# Mutations at the interface between a nanobody and a DUF4286 family protein

The surface that this nanobody covers on its target, a DUF4286 family protein from Sphingobacterium, combines hydrophobic strand residues, one side of a helix, and loops rich in acidic side chains. All structures and outcomes here are computed, so each change in binding is a prediction rather than a measurement.

Target sequence: MYLYNISIIVDDENHQQLINWVKTTWLSKVENEVNFLKMLDTPHEGWTYCVQIITDNKQAIHSFQKDHVSLLQEHIALNYLEKAFIFDSIMEYIVGSSESN

Starting nanobody sequence: EVQLVESGGGLVQPGGSLRLSCAASGFRFSFAHMGWFRQAPGQEREFVALIAPIGGSTDYSDSARGRFTISRDNAKNTVYLQMNSLKPEDTGVYFCAAIFPVSSNSPVKKDYWGQGTQVTVSS

Modelled complex:
Amino acid sequence: MYLYNISIIVDDENHQQLINWVKTTWLSKVENEVNFLKMLDTPHEGWTYCVQIITDNKQAIHSFQKDHVSLLQEHIALNYLEKAFIFDSIMEYIVGSSESN
Amino acid sequence: EVQLVESGGGLVQPGGSLRLSCAASGFRFSFAHMGWFRQAPGQEREFVALIAPIGGSTDYSDSARGRFTISRDNAKNTVYLQMNSLKPEDTGVYFCAAIFPVSSNSPVKKDYWGQGTQVTVSS
């Protein structure tokens, strides 16, 4: 089982506008179940939001990157260059040790 | 107007040390990846060091690792390169760069460059 996380970092002046577009335009086209979160208590300037998908299929993550993340990247490049950026992580769930009892 | 102004270059003997500074203005410094690049005459500009805006993670070329330290002071909009154990092959013009990638895995970015400061390592 995999978790794919996208962090969206945006400055104080643009965060409401960008996040409104993410909610109403970008995520509305996403067929995957997503978690959409605001990161609290960050030690850095700006606002950080996360979009996450959980899947058993790593290839589904690569398809999501090609079909959807590319559009997010293009939107940021056209409208928020220097004001927002993203980075992502593909993570695998570690099987818990509770079964070793 | 974006400005990147390097200082601290000069002539130094092999084994010596220099500290470069780059004062930045005209952009959101705290969102920029700040870097140092160098260029010897007749050669392409090469990567030396980079420091990320968030988390402050650093990256170095193989030739710089262990000898050079990049740091940043966001309150002063300044990036530094501490250079120790200098060698003649470190000679070149050192450029400060501010880099705004859209993402870590996209080639789309905007970058700004300073005019450079000369570093000469010679006996």

Numbering runs sequentially along each chain, without an antibody scheme. The nanobody's CDR1 and CDR2 cover the target's strand residues Ile9 and Phe85 and the neighbouring loop residues Asp11, His44 and Glu45. CDR3 reaches the target's helix at Gln73, Ile76 and Ala77, its loop at Leu81 and Glu82, and its strand at Ile86. Each round compares a variant with the incumbent, the best design so far.

## Round 1: V102F

Val102 in CDR3 rests against target Gln73, Ile76 and Ala77, and its backbone hydrogen-bonds to that of Ile86. Phenylalanine in its place is inferior by the score. The variant cannot be placed reliably on the target, but a plausible inference is that the ring is too large for the space beside the helix. Valine stays.

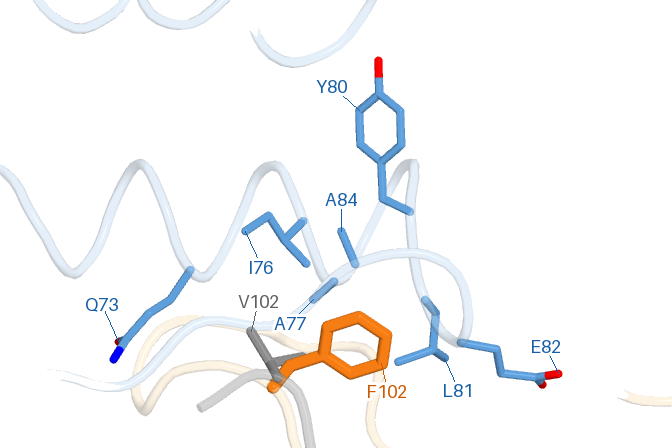
V102F is laid onto the earlier pose near target Gln73, Ile76 and Ala77, with the old side chain gray, the new one orange and target residues blue. Only one of the repeated predictions is pictured each time, with dashes for its possible hydrogen bonds; the text counts only contacts that most of the models share.

## Round 2: I54F/N105D

Ile54 in CDR2 lies against target Ile9, His44 and Phe85, while Asn105 in CDR3 hydrogen-bonds to target Asp88. Changing them to phenylalanine and aspartate is expected to enhance affinity, and the double mutant becomes the incumbent.

Phe54 meets the same residues, perhaps covering them more fully with its flat ring, whereas Asp105 has no lasting contact. In CDR1, Arg28 gains contact with target Glu45 and Phe31 loses target Gly46. This round alone cannot apportion the benefit.

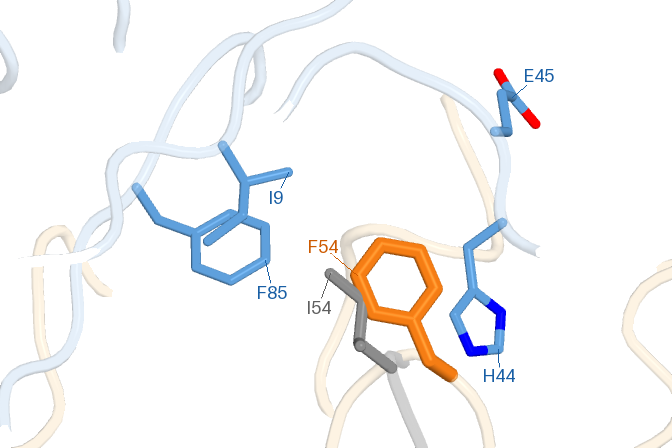
I54F is shown with target Ile9, His44, Glu45 and Phe85.

## Round 3: F54I

Binder Phe54, on target Ile9, His44 and Phe85, returns to isoleucine while Asp105 remains. By the score, the reversion is inferior. Isoleucine touches the same patch, but binder Arg28 no longer rests on target Glu45. Phenylalanine thus contributes in this background, possibly through a closer fit to the target's rings, and is retained.

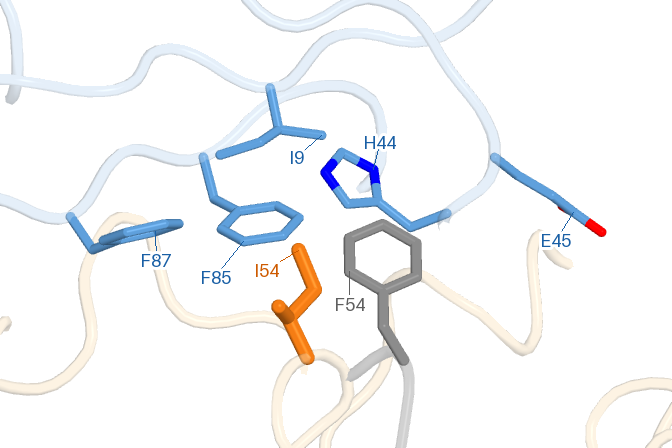
F54I appears beside target Ile9, His44, Glu45, Phe85 and Phe87.

## Round 4: G55D/S103L

Gly55 in CDR2 has no persistent target contact, while Ser103 in CDR3 hydrogen-bonds to target Gln73 and touches Ile86. Introducing aspartate and leucine is expected to reduce affinity greatly, so neither is kept. No dependable model of the complex emerges. Lost glycine flexibility, added negative charge near an acidic surface, or loss of the serine hydroxyl could each be responsible.

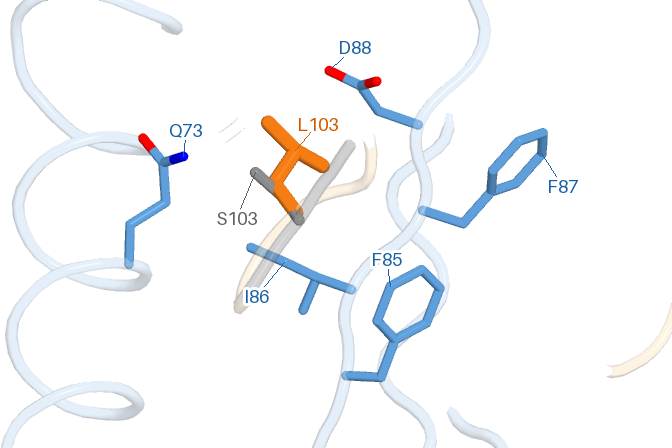
S103L is drawn with target Gln73, Ile86, Phe87 and Asp88.

## Round 5: V102M

Methionine replaces binder Val102, which sits against the target's helix and pairs with the backbone of target Ile86. The variant is far inferior by the score and is set aside. Its placement is uncertain, but the result suggests, as with phenylalanine, that this site disfavors a longer side chain, even a flexible one.

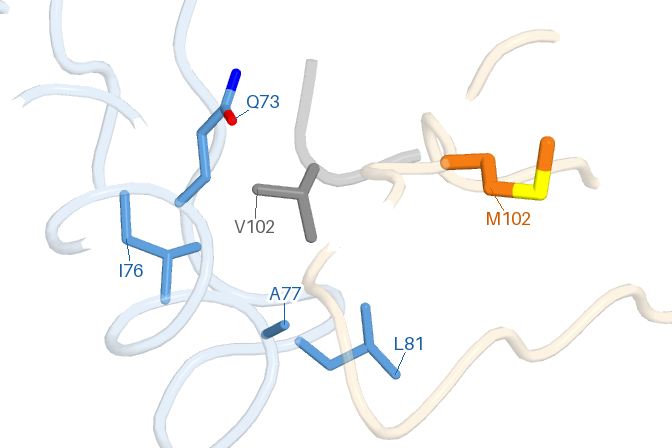
V102M is overlaid on the earlier pose beside target Gln73, Ile76, Ala77 and Leu81.

## Round 6: F31V

Phe31 in CDR1 nestles among target Ile9, Val10, Asp11, Lys83 and Phe85. With valine here, a large reduction in affinity is expected, and the incumbent stands. The prediction settles on no trustworthy arrangement. Valine is also hydrophobic, but it is probably too short to fill the space that the ring occupies.

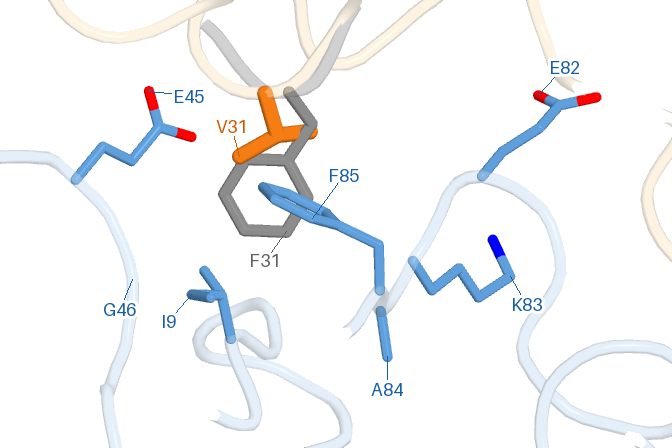
F31V is superimposed on the earlier pose near target Ile9, Lys83, Ala84 and Phe85.

## Round 7: R28K/S103T

Arg28 in CDR1 forms salt bridges with target Asp11, Glu13 and Glu45, and binder Ser103 hydrogen-bonds to target Gln73. The exchange for lysine and threonine proves inferior by the score and is not carried forward.

Lys28 still touches target Asp11 but bridges only to Glu13. Thr103 stays against target Ile86 and hydrogen-bonds to its backbone instead of to Gln73, while binder Phe31 regains target Gly46. Arginine's broad guanidinium group may suit the acidic cluster better, although the redirected hydrogen bond could matter as much.

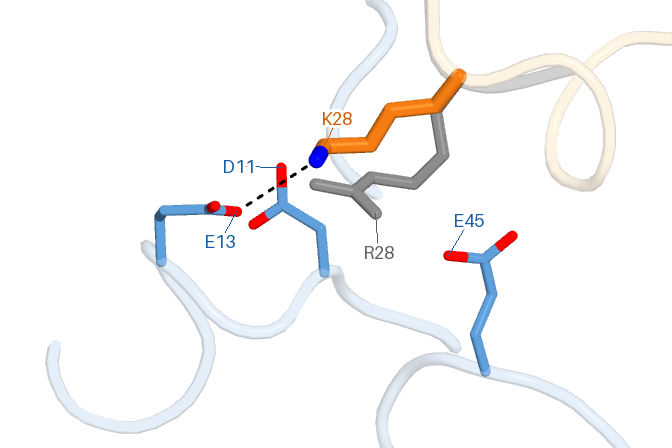
R28K is shown with target Asp11, Glu13 and Glu45.

## Round 8: F31Y/S103L

Binder Phe31, set among target Ile9, Val10, Asp11, Lys83 and Phe85, becomes tyrosine, and binder Ser103, the partner of target Gln73, becomes leucine. Together they are expected to reduce affinity, leaving the incumbent in place.

Tyr31 keeps the ring's contacts and adds hydrogen bonds to the backbone of target Val10 and Asp11. Leu103 touches target Gln73, Ile86 and Phe87 but lacks the serine's hydrogen bond. Binder Arg28 and Lys110 lose their packing against target Glu45 and Glu82, respectively. These losses may outweigh the gains, though neither mutation is isolated.

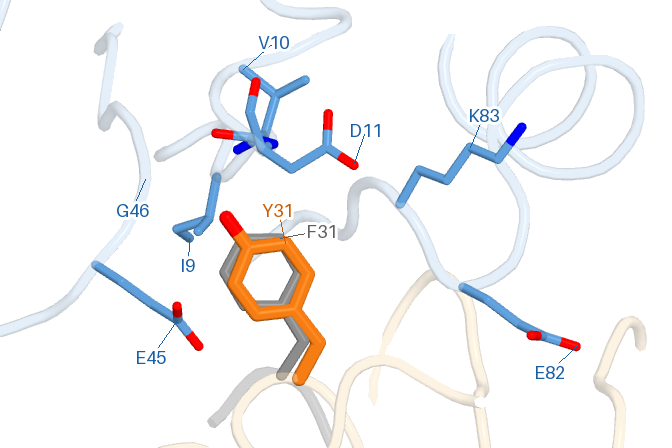
F31Y appears among target Ile9, Val10, Asp11 and Lys83.

## Round 9: K109E

Lys109 in CDR3 makes no consistent contact with the target. Reversing its charge with glutamate gives a design that is superior by the score and becomes the incumbent. Glu109 lies against target Ala77 and Leu81, while binder Val108 leaves Ala77. No new salt bridge appears, so the gain may come from a resettling of the loop that brings the glutamate's methylene groups onto nonpolar surface.

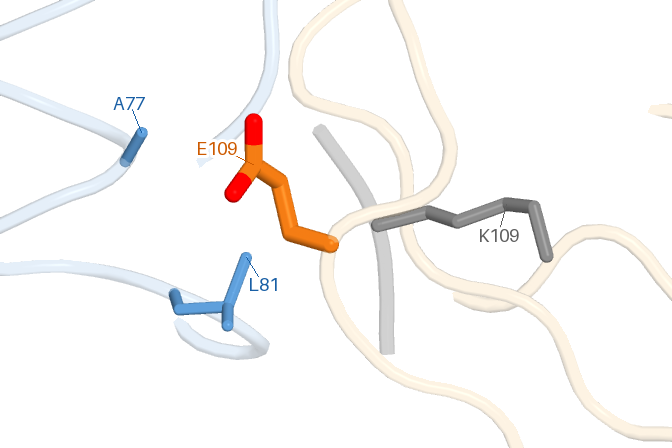
K109E is drawn beside target Ala77 and Leu81.

## Round 10: S103A

Alanine removes only the hydroxyl of binder Ser103, which hydrogen-bonds to target Gln73 and lies beside Ile86. Affinity is expected to fall, and serine is kept. Ala103 merely grazes Gln73, and binder Glu109 loses target Ala77 and Leu81. The serine's hydrogen bond therefore seems to help position CDR3, consistent with the poorer variants carrying threonine or leucine.

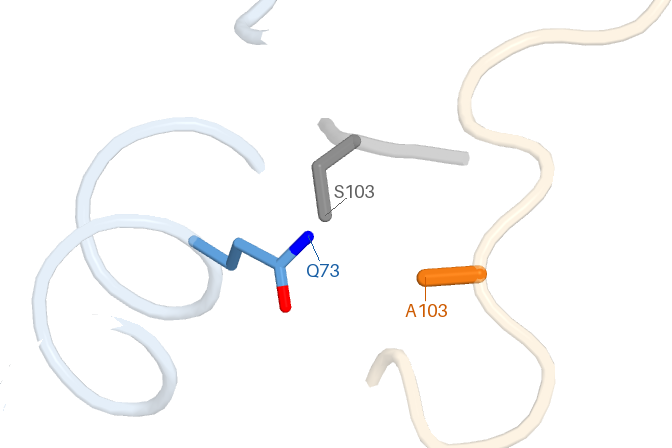
S103A is shown near target Gln73, with the old binder laid onto the new pose.

## Round 11: F100Q

Phe100 in CDR3 leans on target Glu82. Its mutation to glutamine is markedly inferior by the score and is dropped. There is no reliable bound structure, and the original contact hardly explains so large an effect. The ring may also support the shape of CDR3.

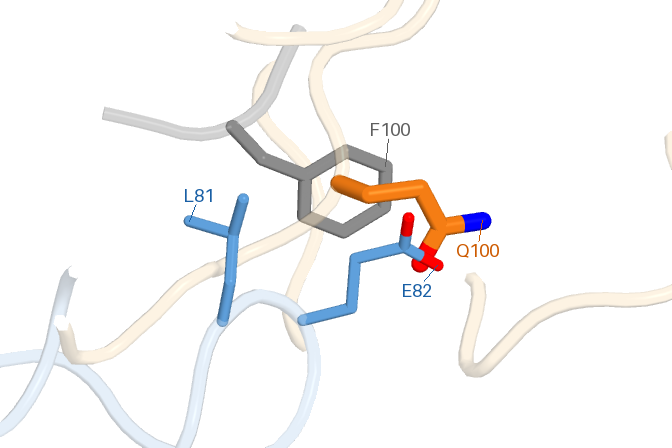
F100Q is placed on the earlier pose beside target Leu81 and Glu82.

## Round 12: F54I

Binder Phe54, still on target Ile9, His44 and Phe85, again becomes isoleucine, now with Glu109 present. The two designs are about equal by the score, and the incumbent keeps phenylalanine. Ile54 contacts target His44 and Phe85 and exchanges Ile9 for Phe87. This alternative packing may compensate for the missing ring, whose advantage in round 3 appears to depend on the background.

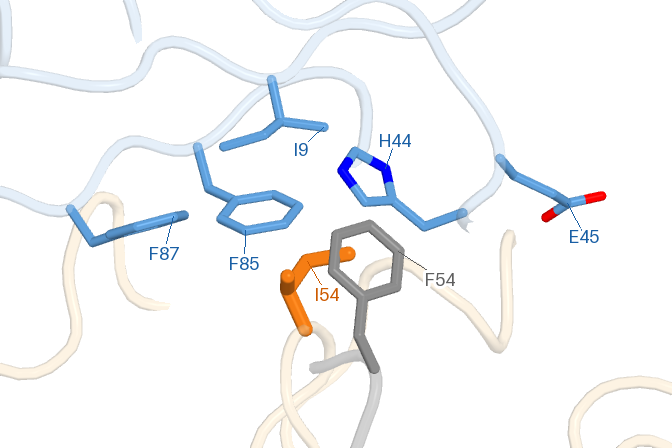
F54I is pictured with target Ile9, His44, Phe85 and Phe87.

## Round 13: K110N

Lys110 in CDR3 rests against target Leu81. Asparagine at this position is expected to reduce affinity sharply, so lysine remains. The complex is too uncertain for its contacts to be read. A short amide may replace neither lysine's long aliphatic stem beside Leu81 nor its positive charge near target Glu82.

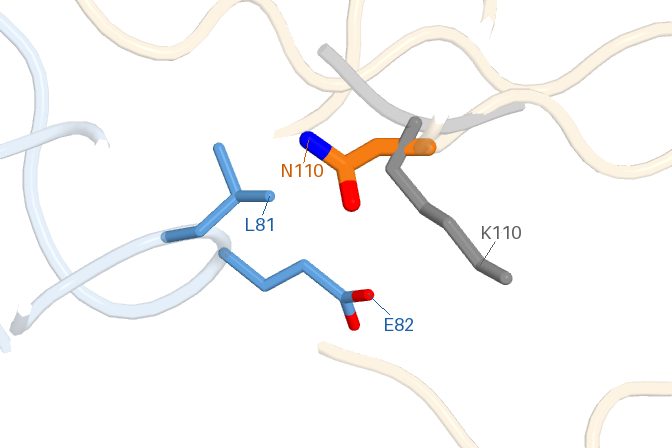
K110N is laid over the earlier pose next to target Leu81 and Glu82.

## Round 14: P101R

Pro101 in CDR3 only brushes target Phe85. The arginine variant is superior by the score and takes over as the incumbent. Arg101 has equally little contact with Phe85, so its own interactions do not explain the gain. Its neighbour Val102, however, now also presses against target Ile86, suggesting that removing proline's constraint lets the loop fit the strand more closely.

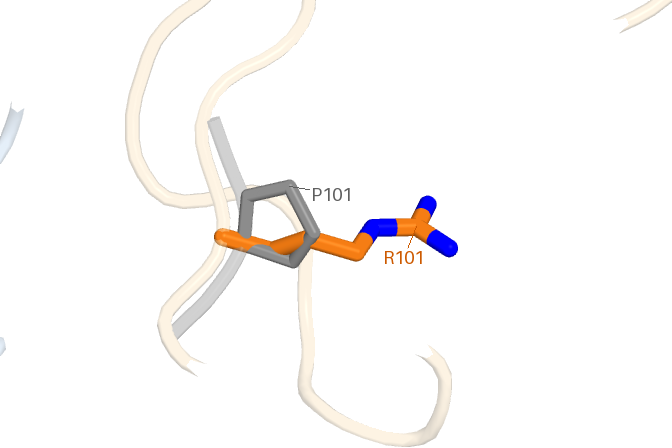
P101R is shown with no target residue near enough to be drawn.

## Round 15: S30R

Ser30 in CDR1 touches and hydrogen-bonds to target Glu45. Arginine here is expected to reduce affinity and is not adopted. Arg30 forms a salt bridge with Glu45, and binder His33 and Phe100 gain contacts with target Phe85 and Leu81, respectively. However, binder Phe31 loses target Phe85, and binder Asp105 approaches the like charge of target Asp88. The rearrangement plausibly costs more than the salt bridge provides.

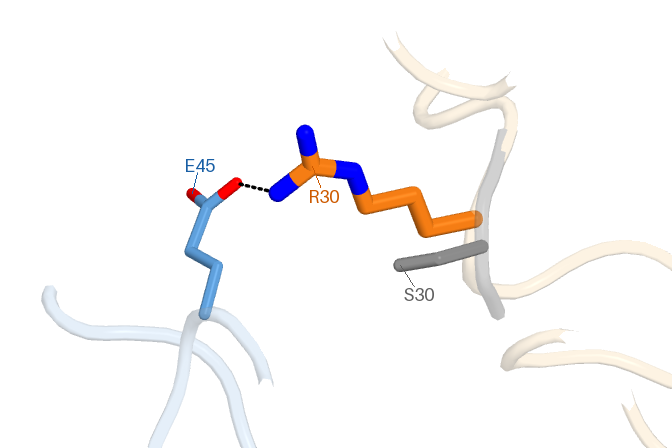
S30R appears beside target Glu45.

## Round 16: F27K/V102W

Phe27 in CDR1 has only marginal contact with target Glu82, whereas binder Val102 fits against target Gln73, Ile76, Ala77 and Ile86. With lysine and tryptophan in their places, the design is far inferior by the score, and the incumbent holds. No credible binding geometry is obtained. Crowding by tryptophan would agree with the other mutations at position 102, but losing Phe27 may also disturb CDR1.

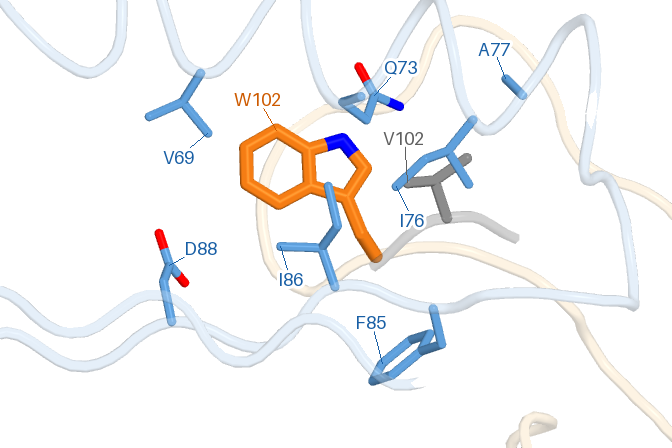
V102W is drawn among target Gln73, Ile76, Ala77 and Ile86.

## The I54F/P101R/N105D/K109E design

The best design of the series carries I54F/P101R/N105D/K109E and is far superior to the start by the score. Its interface is predicted with moderate confidence.

Final sequence: EVQLVESGGGLVQPGGSLRLSCAASGFRFSFAHMGWFRQAPGQEREFVALIAPFGGSTDYSDSARGRFTISRDNAKNTVYLQMNSLKPEDTGVYFCAAIFRVSSDSPVEKDYWGQGTQVTVSS

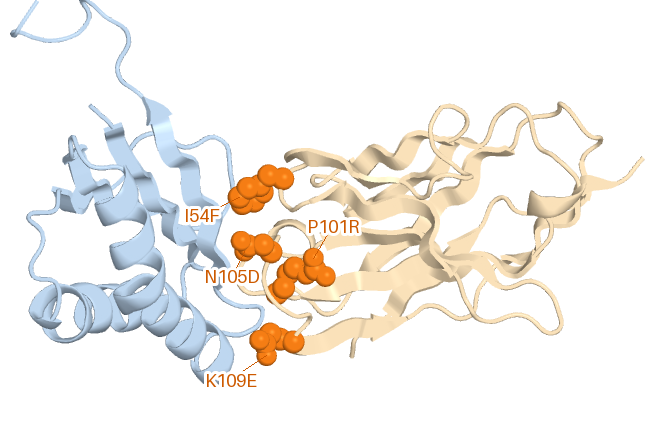
The whole final complex is shown with the target pale blue, the binder pale orange and the side chains that differ from the start as orange spheres.

Against this target, the predictions favor an aromatic ring at binder position 31 and a hydrophobic side chain at 54, both over target Ile9 and Phe85. At 54, phenylalanine matches or exceeds isoleucine, depending on the background. Beside the target's helix and Ile86, they favor a compact valine at 102 and a serine at 103 that can hydrogen-bond to target Gln73, preceded by arginine rather than proline at 101.

Around target Leu81 and Glu82, the preferred binder residues are Phe100, Glu109 and Lys110. The target's acidic cluster is met by binder Ser30 and Arg28, although the arginine is never varied alone. Binder Pro53 and Tyr112 also make contacts but are untested, and the separate value of Asp105 is unresolved.

The predictions disfavor enlarging position 102, removing the rings at 31 or 100, and replacing Ser103 or Lys110. They also caution against pursuing a new hydrogen bond or salt bridge at the expense of existing packing.